# Swapping side chains in a nanobody against a phage protein

The target is a phage protein, or possibly one domain of it. Its site spans helices, strands and loops, with an acidic loop in one part and a hydrophobic patch bordered by lysines in another. All structures and outcomes here are predictions, not experimental results.

Target sequence: MDNRIFFNPGDSIANINDYNEAVRKGQIFKKKKKEDELVIARGKGDEEYAIFYAKDALPSDHSSHPQGYEVTKRI

Starting nanobody: EVQLLESGGGEVQPGGSLRLSCAASGFTFSLYNMSWYRQAPGKQREWVSTIRPNGKTYYAESVKGRFTISRDNAKNTLYLQMSSLRAEDTAVYYCATRITYPGPSGDEEIGSYWGQGTLVTVKP

Numbering is sequential along each chain rather than by an antibody scheme. Each mutant is built on and compared with the reference, the best design so far.

## Arg52Asn + Thr57Leu + Glu109Arg

Arg52Asn + Thr57Leu + Glu109Arg ranks about level with the starting design, which remains the reference. In the binder's CDR2 loop, Arg52 forms salt bridges with target Asp46 and Glu48, while the shorter Asn hardly reaches the surface. In CDR3, Glu109Arg gives up a salt bridge to target Lys32. Position 57 makes no lasting contact either way. These bridges appear dispensable, at least in this combination.

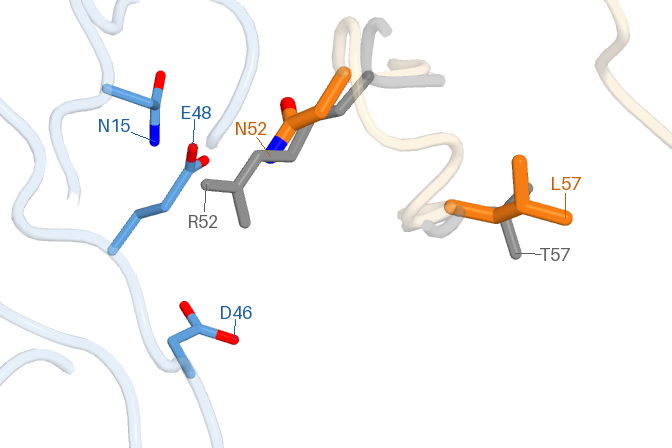
Arg52Asn + Thr57Leu with target Asn15, Asp46 and Glu48; old side chains are gray, new ones orange and target residues blue. Dashes in these pictures mark polar contacts in a single prediction; the text follows the consensus of the predictions, so the two can differ.

## Arg52Asn + Tyr58His

Predicted affinity decreases with Arg52Asn + Tyr58His, and the mutant cannot be placed reliably on the target. CDR2's Tyr58 normally rests against target Pro9, Asp46 and Gln67 and hydrogen-bonds to Asp46. Since Arg52Asn is tolerated in the previous mutant, suspicion falls on histidine's smaller ring and missing hydroxyl.

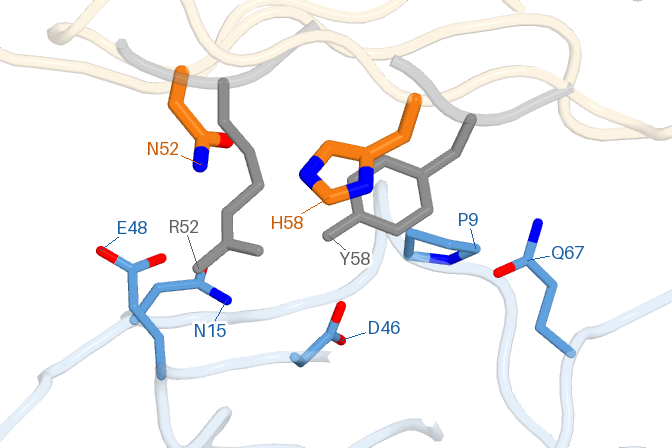
Arg52Asn + Tyr58His with target Pro9, Asn15, Asp46, Glu48 and Gln67.

## Asn33Tyr + Ile110Val

The calculation disfavors Asn33Tyr + Ile110Val and yields no trustworthy complex. In the reference, CDR1's Asn33 hydrogen-bonds to target Asn15, and CDR3's Ile110 lies against target Ile13 and Phe29. A bulky ring may not fit where the small amide sits, though this pair alone cannot separate the swaps.

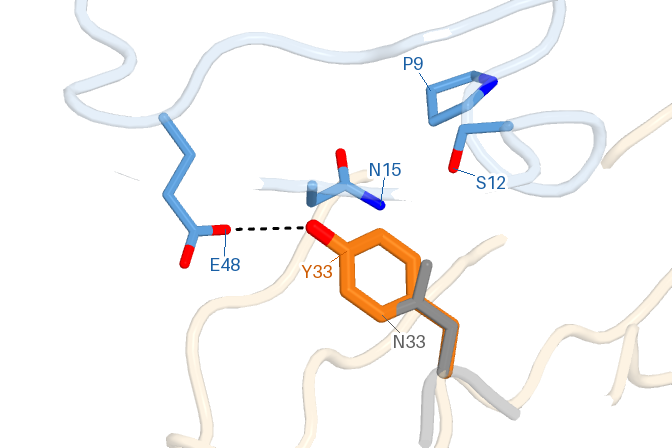
Asn33Tyr with target Pro9, Ser12, Asn15 and Glu48.

## Glu108Tyr + Ile110Val

Glu108Tyr + Ile110Val leaves predicted affinity about the same. Like the glutamate, Tyr108 covers target Lys25, Ile28 and Phe29, but a hydrogen bond replaces the salt bridge to Lys25. Val110 keeps the isoleucine's partners. Elsewhere, binder Asp107 gains contact with target Lys32, while framework Tyr37 loses its hydrogen bond to the target's Gly10 backbone.

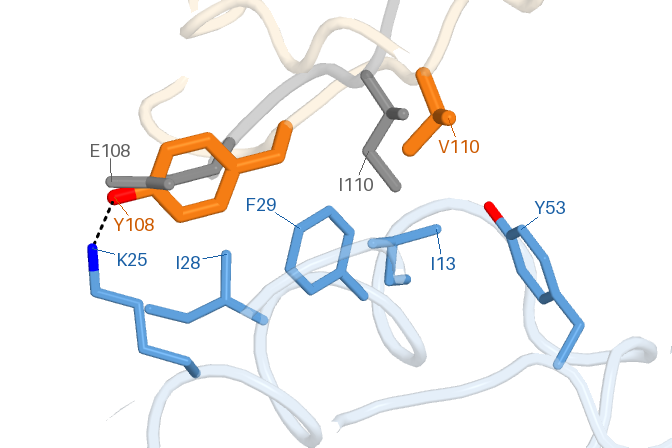
Glu108Tyr + Ile110Val with target Ile13, Lys25, Ile28, Phe29 and Tyr53.

## Ile110Val

Alone, Ile110Val makes little difference to the ranking. Valine is one carbon smaller but still reaches target Ile13 and Phe29. Binder Arg98 gains contact with that isoleucine, and the Tyr37 bond again disappears. This points to Asn33Tyr as the likely problem in the earlier pair.

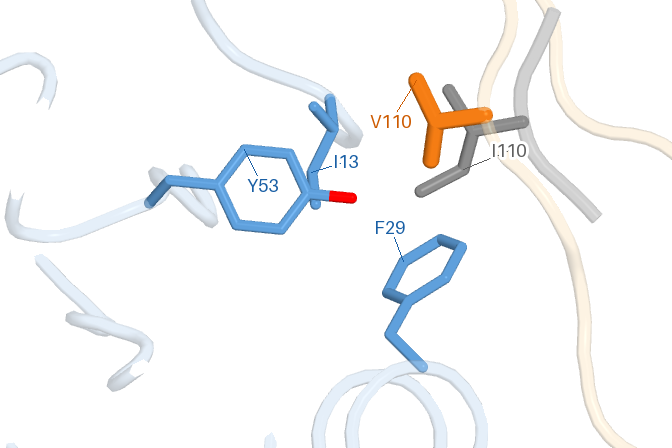
Ile110Val with target Ile13, Phe29 and Tyr53.

## Glu108Tyr

Glu108Tyr by itself also ranks alongside the reference. The ring lies against target Lys25, Ile28 and Phe29, and the salt bridge is gone. Aromatic packing may compensate for the lost charge pair.

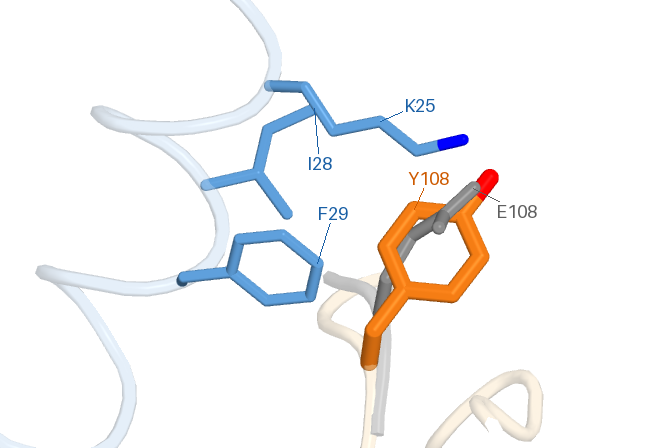
Glu108Tyr with target Lys25, Ile28 and Phe29.

## Lys56Tyr + Asp107Trp + Glu109Asp

Predicted affinity holds roughly steady with Lys56Tyr + Asp107Trp + Glu109Asp. Replacing CDR2's Lys56 removes a salt bridge to target Asp46 and a hydrogen bond to the neighboring Gly45 backbone. In CDR3, Trp107 reaches target Lys31, and Asp109 preserves the bridge to target Lys32. Gains and losses may cancel.

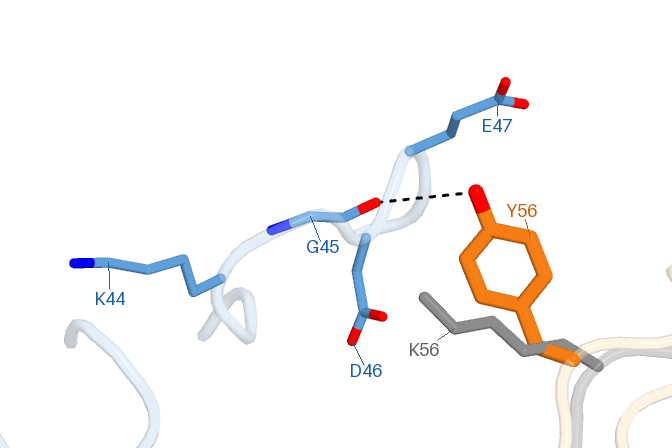
Lys56Tyr with target Lys44, Gly45, Asp46 and Glu47.

## Thr50Glu

Thr50Glu ranks lower, with no dependable placement on the target. CDR2's Thr50 sits against target Gly10 and hydrogen-bonds to its backbone. Glycine allows a close approach, probably leaving little room for a long, charged side chain.

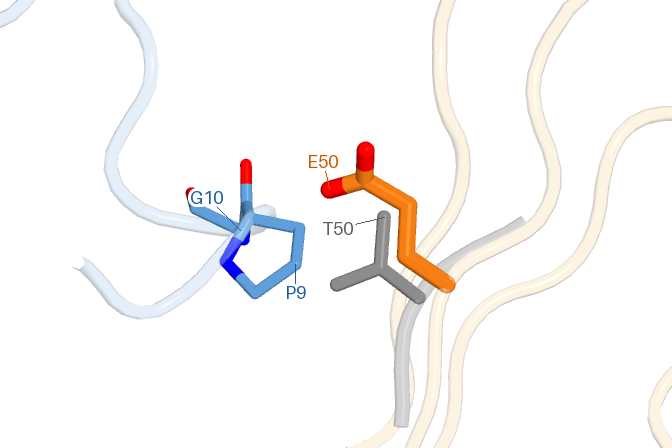
Thr50Glu with target Pro9 and Gly10.

## Ser35Ala + Ser105Thr

Ser35Ala + Ser105Thr is disfavored by the calculation, and its binding geometry is uncertain. CDR1's Ser35 only grazes target Gly10, and CDR3's Ser105 has no stable partner on the target. The contacts do not explain this result.

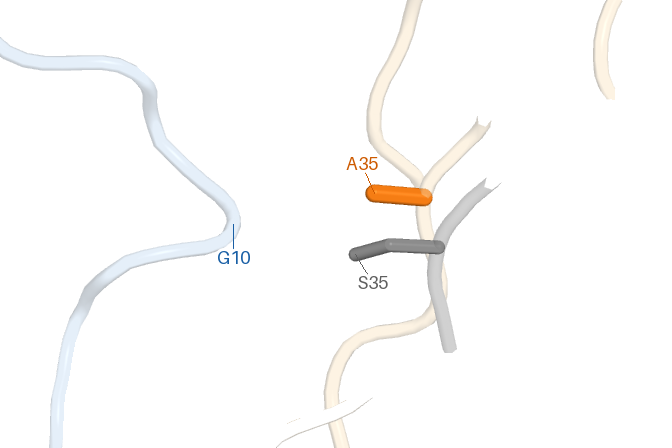
Ser35Ala with target Gly10.

## Arg52Ser + Glu109His

With Arg52Ser + Glu109His, predicted affinity decreases and no convincing complex emerges. The swaps remove the side chains that bridge to target Asp46, Glu48 and Lys32. Yet the first mutant loses the same bridges without penalty, so the particular replacements may matter more than the lost charges.

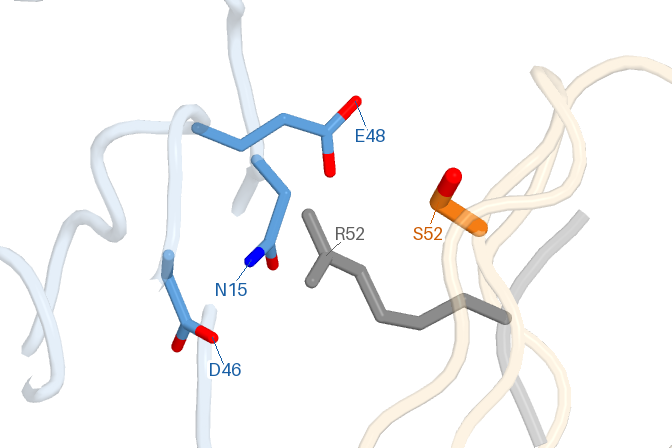
Arg52Ser with target Asn15, Asp46 and Glu48.

## Thr50Leu

Thr50Leu falls below the reference in rank, and its placement is unresolved. Leucine lacks the hydroxyl that can bond to the target's Gly10 backbone. With both charged and hydrophobic replacements disfavored, threonine's compact size and hydroxyl are its likely assets.

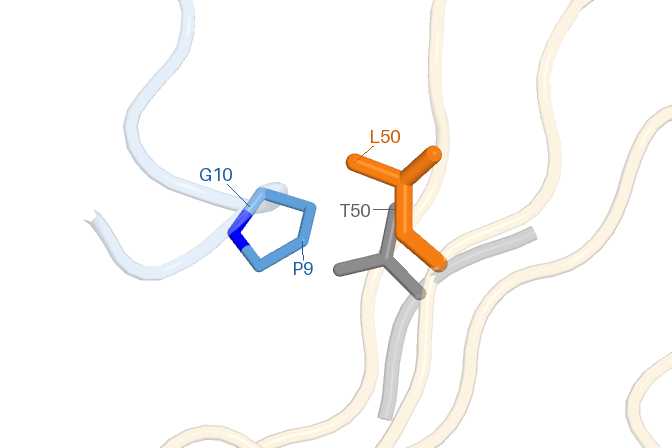
Thr50Leu with target Pro9 and Gly10.

## Arg52Leu + Asp107Pro

Predicted affinity increases with Arg52Leu + Asp107Pro, which becomes the reference. Leu52 gives up the arginine's salt bridges and only brushes target Pro9 and Asn15. Pro107 has no persistent contact, where the aspartate skimmed target Ile28 and Lys32.

The new contacts appear elsewhere. Binder Asn33 hydrogen-bonds to the target's Ser12 backbone, binder Asn54 bonds to target Glu48, and framework Trp47 meets target Pro66. Some contacts lapse, including binder Glu108's packing against target Lys25. Removing arginine may free Glu48 for its new partner, and proline may stiffen CDR3, but neither swap can be credited alone.

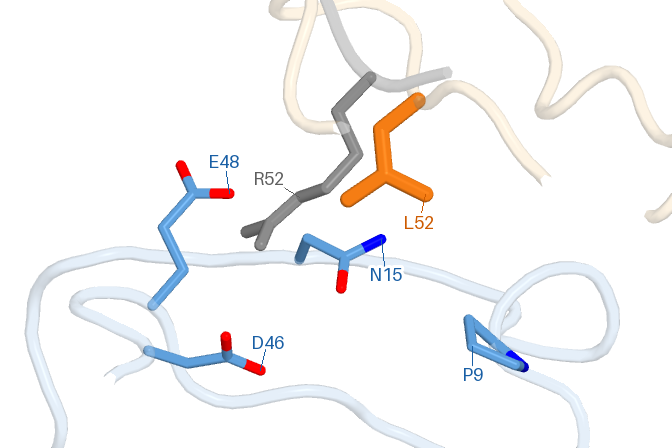
Arg52Leu with target Pro9, Asn15, Asp46 and Glu48.

## Asn54His + Tyr58Asn + Thr100Lys

Asn54His + Tyr58Asn + Thr100Lys ranks far below the new reference and has no reliable bound arrangement. All three swaps replace interacting residues: Asn54 bonds to target Glu48, Tyr58 covers target Pro9, Asp46 and Gln67, and CDR3's Thr100 now touches target Ile13. Blame cannot be divided, though replacing Tyr58 again accompanies a decline.

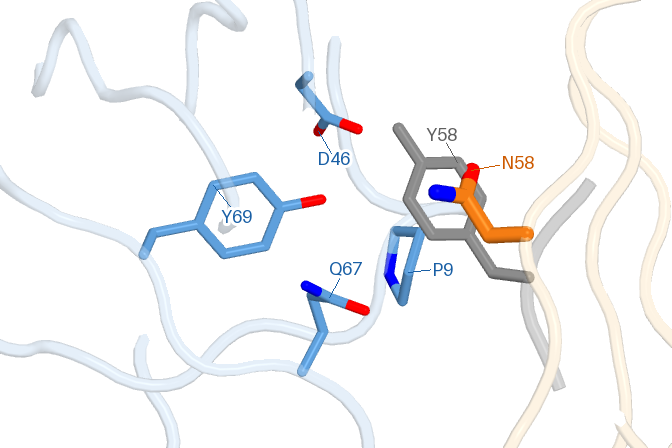
Tyr58Asn with target Pro9, Asp46, Gln67 and Tyr69.

## Pro102Glu

The calculation favors Pro102Glu, and the swap is carried forward. This CDR3 proline has no stable target contact, whereas glutamate forms a salt bridge with target Lys25. Binder Pro107 also settles against target Phe29. The charge pair is the simplest explanation, although a freer backbone may help too.

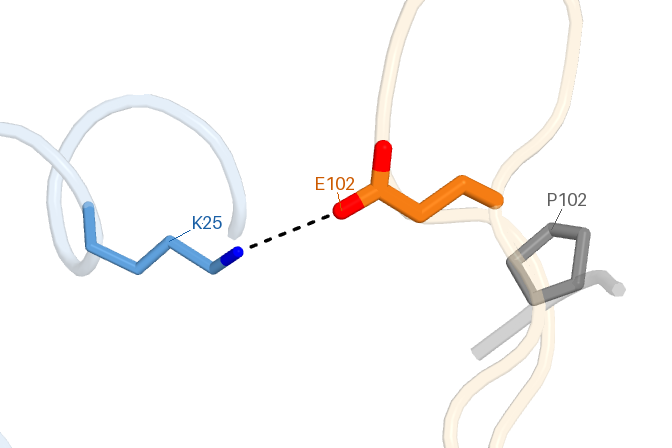
Pro102Glu with target Lys25.

## Ser105Gln

Ser105Gln leaves the ranking essentially unchanged and is not kept. Serine makes only glancing contact with target Lys32, as glutamine does with target Ile28. Neither seems to contribute much directly.

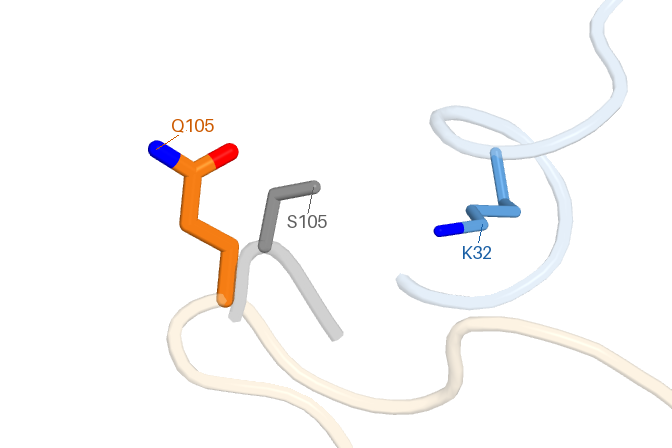
Ser105Gln with target Lys32.

## Glu108Tyr + Ile110Val + Gly111Ala

Glu108Tyr + Ile110Val + Gly111Ala ranks higher and becomes the reference. Going in, Glu108 pairs with target Lys32 and Ile110 leans on target Tyr53. Afterward, Tyr108 has no lasting target contact, Val110 meets target Ile13, and position 111 still has no steady partner. Binder Thr100 gains a hydrogen bond to the target's Ile13 backbone, and binder Pro107 gains contact with target Lys25.

This suggests that CDR3 reseats itself. Glu108Tyr and Ile110Val are neutral in the starting design, so the benefit could come from alanine restricting the backbone, from the altered surroundings, or both.

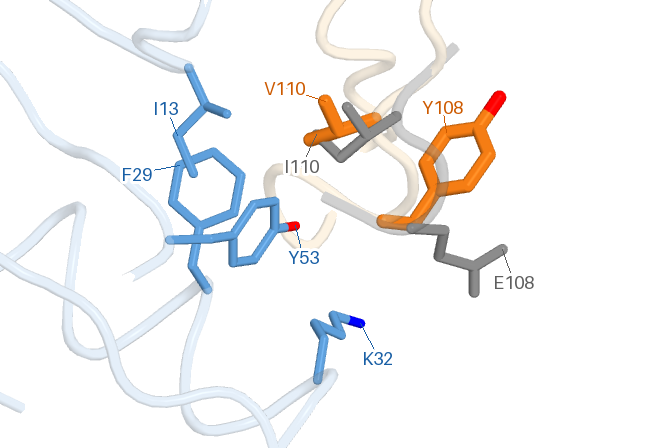
Glu108Tyr + Ile110Val with target Ile13, Phe29, Lys32 and Tyr53.

## The resulting design

The best design carries Arg52Leu + Pro102Glu + Asp107Pro + Glu108Tyr + Ile110Val + Gly111Ala. It ranks far higher than the start, and its interface is predicted with confidence.

Final sequence: EVQLLESGGGEVQPGGSLRLSCAASGFTFSLYNMSWYRQAPGKQREWVSTILPNGKTYYAESVKGRFTISRDNAKNTLYLQMSSLRAEDTAVYYCATRITYEGPSGPYEVASYWGQGTLVTVKP

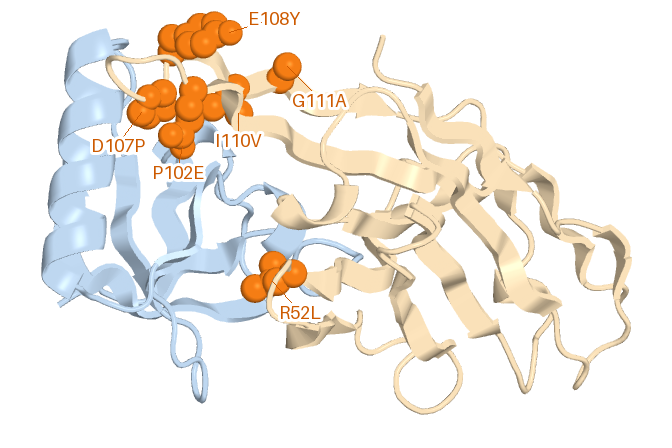
The final complex, with the target pale blue, the binder pale orange and side chains that differ from the start as orange spheres.

## What this target wants from a binder

Around target Asn8 to Ser12, the predictions favor small polar side chains that bond to the backbone, here binder Asn33 and Thr50. Binder Trp47 and Tyr58 supply aromatic packing against target Pro9. At the acidic loop, binder Lys56 and Tyr58 engage target Asp46, and binder Asn54 engages target Glu48. Position 52 need not be charged.

In CDR3, the favored design pairs Arg98 with target Asp56 and Glu102 with target Lys25; Pro102Glu is the only gain traced to a single swap. Compact Thr100, Pro107 and Val110 cover the target's hydrophobic Ile13, Ile28 and Phe29.

The predictions argue against larger side chains at binder position 50 and, less directly, against a bulky ring at 33 or replacing Tyr58. Even mild swaps with little target contact, such as Ser35Ala + Ser105Thr, can decrease predicted affinity.